Nanobody substitutions against a STAS/SEC14 domain-containing protein

An asparagine partway along a helix marked the site on the target, a STAS/SEC14 domain-containing protein from an Anaerolineales bacterium. All structures and outcomes here were computed predictions, untested by experiment.

Target sequence: MAHQFQMQDNGILYVKVSGDFTEAELEDYLTQLNAYLAPLSQDERLESFMDATELSNVSPNVRRAVNDFVKDPRFGKTAVYGTNRFVKVLIDFILRASGRTHMRYFTDKDAAWKWLENSN

Starting nanobody: QVQLQESGGGLVQPGGSLRLSCAASGSTSSILAMGWYRQDPGKGRELVALIFSDGSTDYAGSVKGRFTISRDNAKNTVYLEMSSLKPEDTAVYYCNAPTPGRYGLFENFWGQGTQVTVSS

Predicted complex (target, then binder):
Amino acid sequence: MAHQFQMQDNGILYVKVSGDFTEAELEDYLTQLNAYLAPLSQDERLESFMDATELSNVSPNVRRAVNDFVKDPRFGKTAVYGTNRFVKVLIDFILRASGRTHMRYFTDKDAAWKWLENSN
Amino acid sequence: QVQLQESGGGLVQPGGSLRLSCAASGSTSSILAMGWYRQDPGKGRELVALIFSDGSTDYAGSVKGRFTISRDNAKNTVYLEMSSLKPEDTAVYYCNAPTPGRYGLFENFWGQGTQVTVSS
Repeated sequence: MAHQFQMQDNGILYVKVSGDFTEAELEDYLTQLNAYLAPLSQDERLESFMDATELSNVSPNVRRAVNDFVKDPRFGKTAVYGTNRFVKVLIDFILRASGRTHMRYFTDKDAAWKWLENSN
Repeated sequence: QVQLQESGGGLVQPGGSLRLSCAASGSTSSILAMGWYRQDPGKGRELVALIFSDGSTDYAGSVKGRFTISRDNAKNTVYLEMSSLKPEDTAVYYCNAPTPGRYGLFENFWGQGTQVTVSS
């Protein structure tokens, strides 16, 4: 419905986020995300392509939750794809607050996928 | 801490049915969802079905329409009703229960697994 998860054949998780992402959606979102974190072995990291092209807003409580959970070492690279300056500002704000270095914002979809598929 | 005990696995013929059970005990009040995963030899565990606290469910495409996940909240027990079983459903089936963990994410608890074998 508002948010979608689909594991790709190449092992990268596709996540689509849409509309206003509020606290009401957070429990479902994190529980679905956990379905892909739970089976990881000790040395595996979850790599993700986040399609934020239809994202309008992220509420303060969700921003705070994101700042916390991106610190989990089970996350690998996350490419955030968006075409909206508002989304870029939100992502930059989250990255600054969390200290996370594995997350990058892209306006070019092919560049985002290329970066994720590069093992370096 | 949560303990999970699976039961109901066994040997069945193609087209047969099985009902798996997973009883949760311990600190179960914080469980937000429960799930079934399965694992082929030499492969990672894959999600089969997930049931949320509000009763909503999610299924892997390969089992949709054949498997049904349900829960009995009074017994803290989750069931997987498997029908129209195929040889490719042969696997060890694991129950999973996420509880709140670090970074606002989950600590995952697993049962020991129950073998399902579909063979003539």

Numbering is sequential along each chain, with no antibody scheme. The asparagine, target N34, hydrogen-bonded to binder N108 and lay against binder F106, both in CDR3. The binder's framework residues Y37, L47 and W110 covered target A35, A38 and P39. This design was the first incumbent, the running best on which each trial was built.

Trial 1. The binder received F52Y in CDR2 and Y103G in CDR3. F52 had rested on target T31 and Q32, while Y103 had met target D68, K71 and D72 and formed a backbone hydrogen bond with F69. With both in place, predicted binding was about the same. Y52 kept its partners and G103 only grazed target D68, suggesting that the ring at 103 was dispensable.

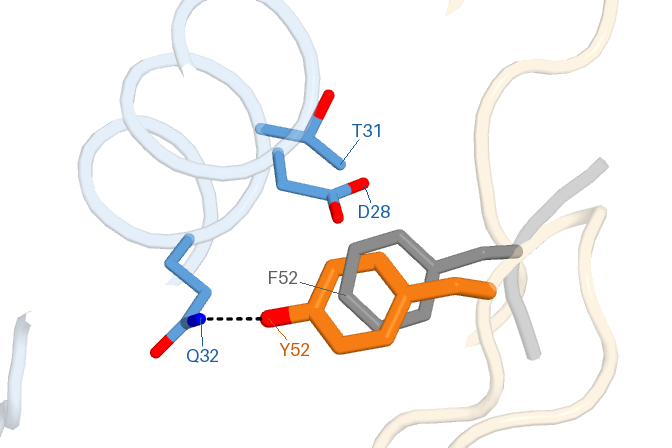
F52Y beside target D28, T31 and Q32, with the old side chain gray, the new one orange and target residues blue. Dashes in these pictures mark polar contacts in a single prediction; some don't hold up in repeat predictions, and the text doesn't count them.

Trial 2. L50F in CDR2 accompanied L105Q in CDR3. Binder L50 had no steady partner, whereas L105 lay against target L37, F69, D72 and F75. Modelled engagement fell far below the incumbent's, and the binder could not be placed reliably. A polar amide may have suited that largely hydrophobic patch poorly, though neither substitution was isolated.

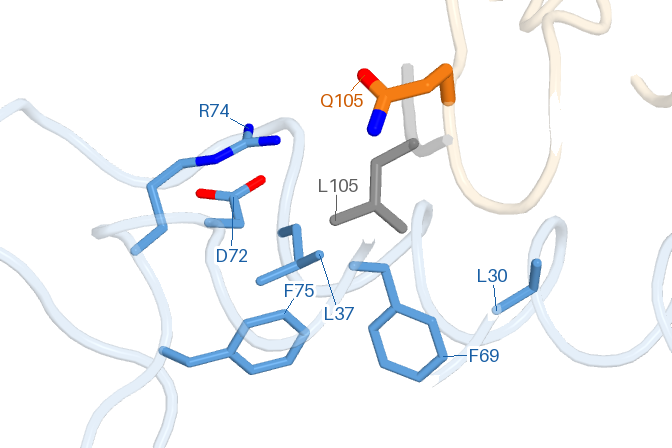
L105Q with target L30, L37, F69, D72, R74 and F75.

Trial 3. The binder was changed by L50I alone, at a position without steady target contact. No net effect on predicted binding followed. I50 brushed target A35, and binder L32 lost target E27. Exchanging similar hydrophobic side chains probably mattered little here.

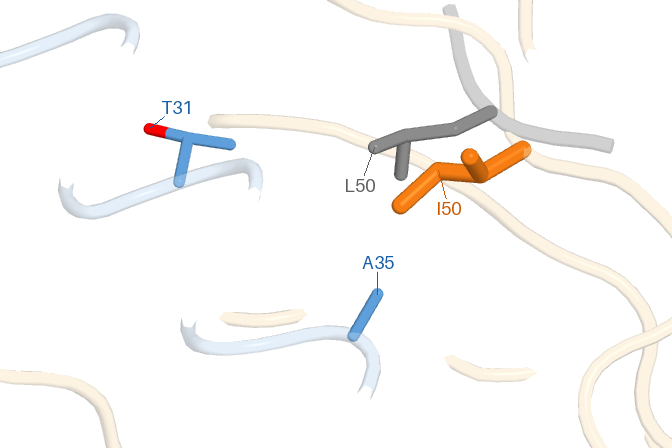
L50I with target T31 and A35.

Trial 4. F52Y was paired with F106L. Binder F52 had touched target T31 and Q32, and F106 had covered target L30, T31 and N34. With this pair, the binder was expected to bind worse. Y52 retained only target T31, while L106 kept target N34 and a backbone hydrogen bond to R74. Thinner packing along the helix was a likely cause.

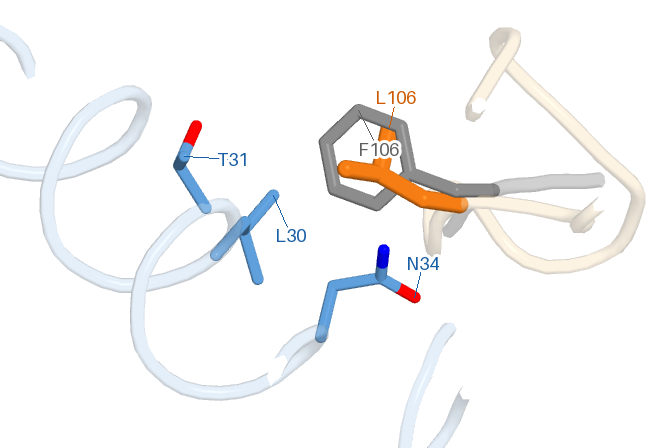
F106L with target L30, T31 and N34.

Trial 5. L50D put a carboxylate in place of the binder leucine that lacked a steady partner. Computed engagement was sharply reduced, and no dependable binding geometry emerged. Lost contacts could not explain this, but burying a charge beside the target helix may have been costly.

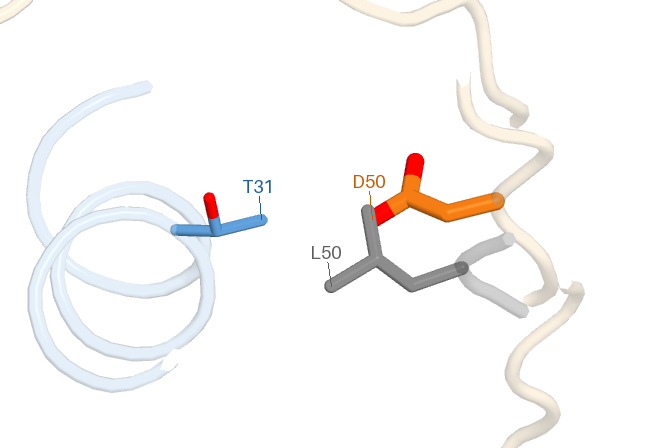
L50D with target T31.

Trial 6. The binder was changed by D58S in CDR2 and N108R. D58 had grazed target Q32, while N108 had bonded to target N34 and rested on A38. Predicted binding was impaired. The binder shifted, S58 skimmed target F5, Q32 and Y36, and R108 only brushed target A38, L40 and S41. Losing the hydrogen bond plausibly contributed.

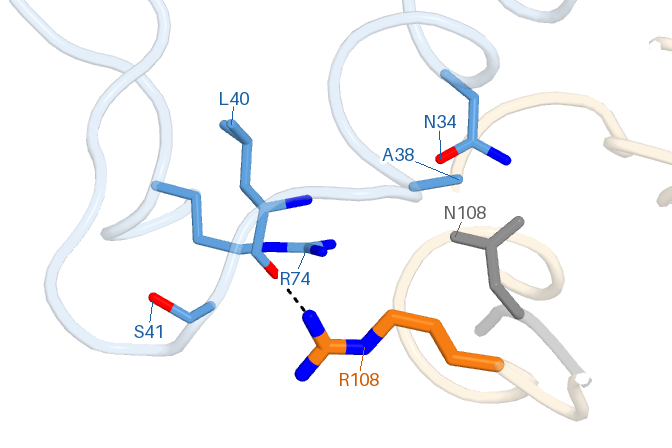
N108R with target N34, A38, L40, S41 and R74.

Trial 7. P98V and L105R altered CDR3, where P98 had lightly touched target N34 and L105 had occupied the patch around target F69. With both in place, the binder was predicted to bind far worse, and its placement became uncertain. Either a charge in that patch or the loss of proline's rigidity could have been responsible.

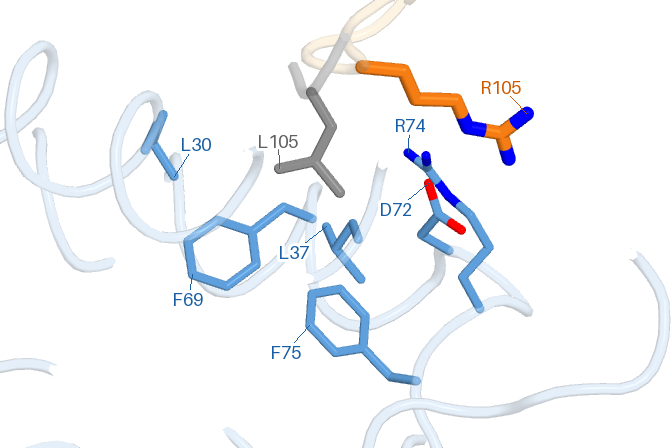
L105R, laid onto the earlier design's pose, with target L30, L37, F69, D72, R74 and F75.

Trial 8. P98D alone replaced the binder proline that skimmed target N34. Modelled engagement dropped far below the incumbent's, with no reliable pose. So light a contact hardly explained the drop. The proline may have shaped CDR3, or the aspartate may have been poorly solvated there.

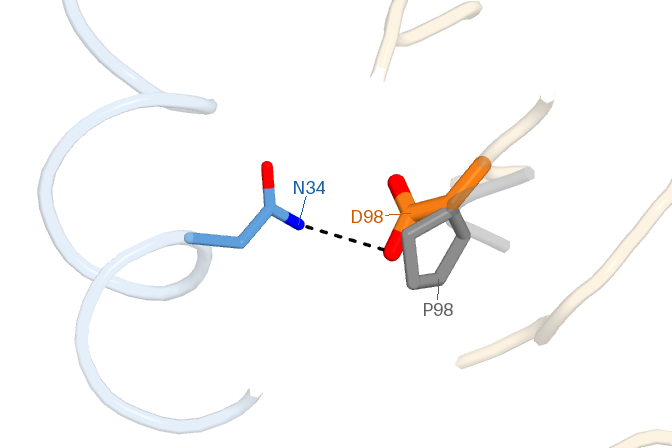
P98D with target N34.

Trial 9. The binder's CDR3 was changed by P98L and R102T. P98 had grazed target N34, and R102 had no steady partner. What followed was weaker predicted binding. L98 still grazed N34 and T102 brushed target D72, but binder Y37 lost its hydrogen bond to the target A35 backbone and its contact with P39. A change in the loop may have disturbed the framework's seating.

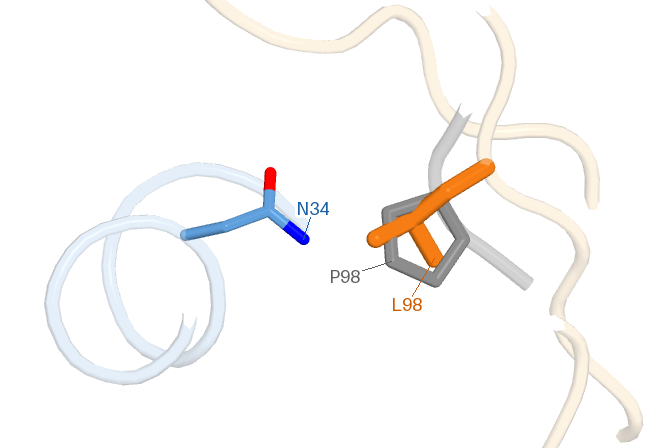
P98L with target N34.

Trial 10. L50Y was combined with F106L. Binder L50 had lacked steady contact, while F106 had covered target L30, T31 and N34. With these in place, expected binding was about the same. Y50 settled on target A35, L106 held target T31 and N34, and binder L47 and D58 engaged target Y36. These gains may have offset contacts lost across CDR3.

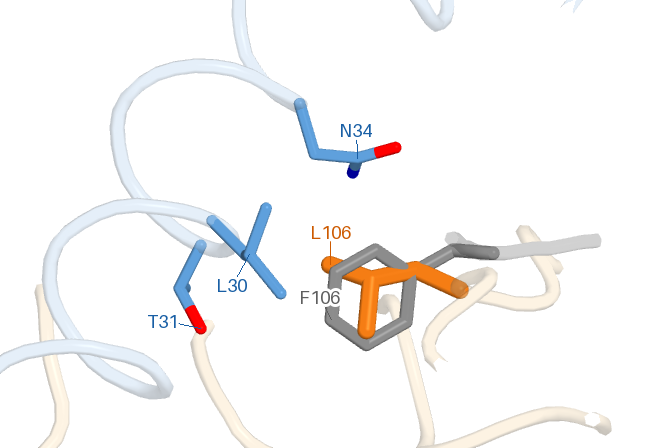
F106L with target L30, T31 and N34.

Trial 11. D54S and D58N removed two negative charges from CDR2. D54 had no steady partner, and D58 had just reached target Q32. Predicted engagement improved, and this design became the incumbent. S54 still lacked a partner, N58 brushed target Q32 and Y36, and binder L47 gained packing against Y36. Less repulsion from an acidic target surface was a possible reason, though neither substitution could be credited alone.

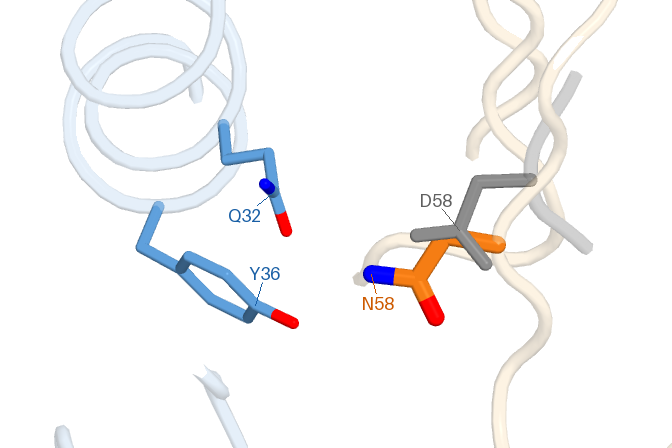
D58N with target Q32 and Y36.

Trial 12. The new incumbent was changed by N108Y, replacing the amide that bonded to target N34 and lay on A38. Severe impairment of predicted binding followed, and no pose could be trusted. Like arginine, tyrosine was probably too large to reproduce that close hydrogen bond.

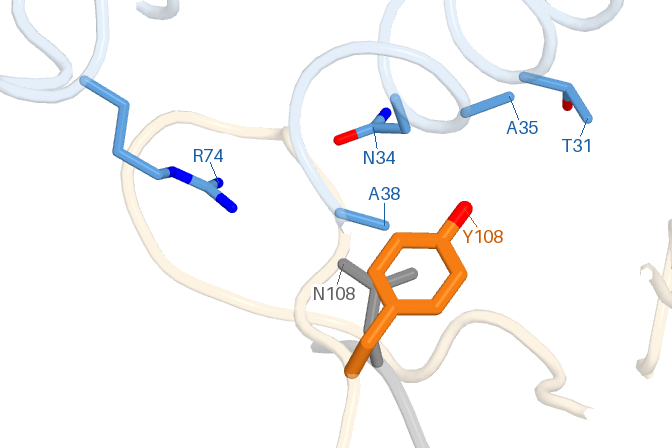
N108Y with target T31, N34, A35, A38 and R74.

Trial 13. P98L and L105Y replaced the binder proline near target N34 and the leucine against target L37, F69 and D72. With both in place, the binder was expected to bind far worse. It shifted, bringing L98 onto target T31 and N34, while Y105 scarcely reached target D72 and binder Y103 lost target D68 and K71. The added bulk may have displaced CDR3.

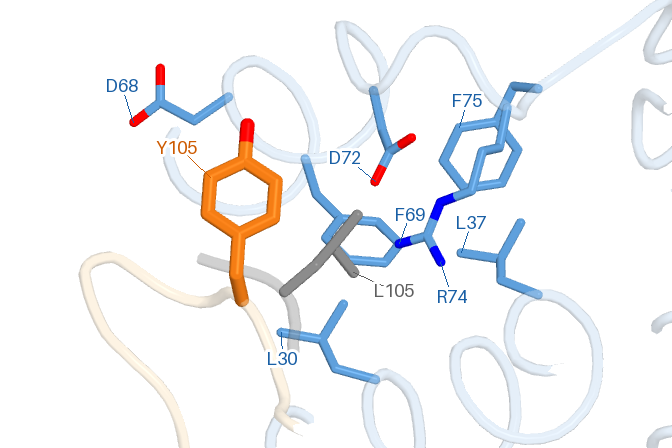
L105Y with target L30, L37, D68, F69, D72, R74 and F75.

Trial 14. Y103G and G104Y moved a tyrosine one step along CDR3. Y103 had touched target D68, K71 and D72, and G104 had skimmed target L30 and D68. Modelled engagement improved, and both substitutions were carried forward. Y104 lay against target L30, A65 and D68, while G103 had no steady partner and binder L105 left target L37, F69 and D72. Binder L50 gained target A35, and N58 hydrogen-bonded to the target F5 backbone. The ring had plausibly found a more hydrophobic seat.

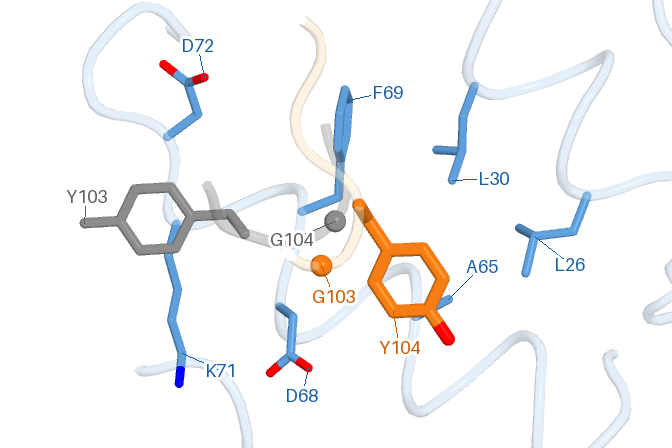
G104Y and Y103G with target L26, L30, A65, D68, F69, K71 and D72.

Trial 15. The binder was changed by F52L, replacing the ring on target T31 and Q32. Predicted binding was enhanced, making this the incumbent. L52 kept both partners and added target D28, so the smaller, branched side chain probably fitted the helix surface more closely.

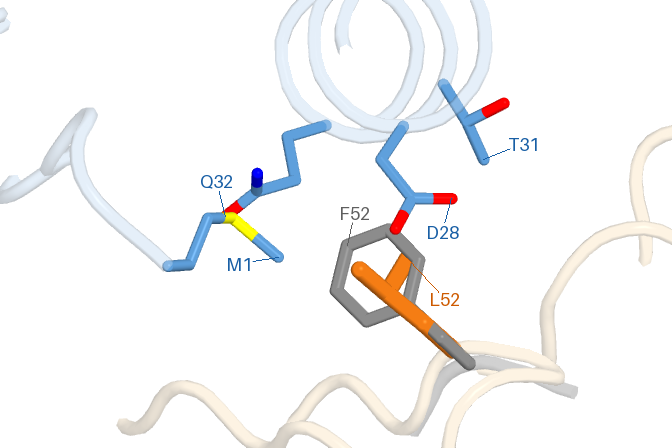
F52L with target M1, D28, T31 and Q32.

Trial 16. Y59N in CDR2 came with F106H. Binder Y59 had made a backbone hydrogen bond to target Q6, and F106 had covered target L30, T31 and N34. With both in place, predicted binding was about the same, so the incumbent stayed. N59 only grazed target Q6, and H106 kept target T31 and N34, suggesting that the lost contacts were not essential.

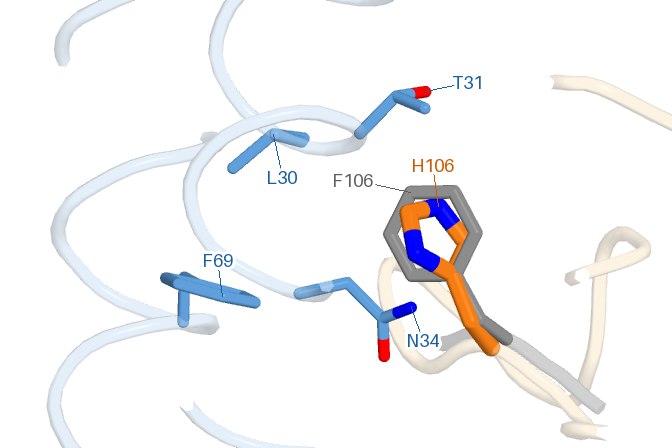
F106H with target L30, T31, N34 and F69.

The best design came from trial 15 and carried F52L, D54S, D58N, Y103G and G104Y. It was predicted to bind far better than the start, with a confidently modelled interface.

Final nanobody: QVQLQESGGGLVQPGGSLRLSCAASGSTSSILAMGWYRQDPGKGRELVALILSSGSTNYAGSVKGRFTISRDNAKNTVYLEMSSLKPEDTAVYYCNAPTPGRGYLFENFWGQGTQVTVSS

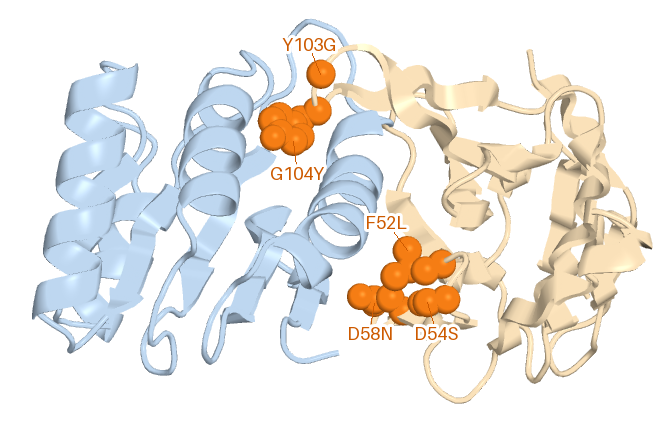
The final complex, with the target pale blue, the binder pale orange and side chains that differ from the start as orange spheres.

The predictions favored a binder that covered the target helix from E27 to A38. At its center they favored a small amide at binder 108, bonded to target N34, with framework Y37 and W110 over the helix end. Elsewhere on the binder they preferred leucine at 52 against target D28, T31 and Q32, and glycine at 103 with tyrosine at 104 reaching target L30 and A65. Neutral polar residues at 54 and 58 were favored as a pair. Phenylalanine suited binder 106, although histidine, and leucine in one pairing, were tolerated.

The predictions disfavored aspartate at binder 50 or 98 and bulky residues at 108. Every variant replacing binder P98 or L105 fared worse, which argued for keeping both, though L105 was never changed alone and had left the interface by the final design.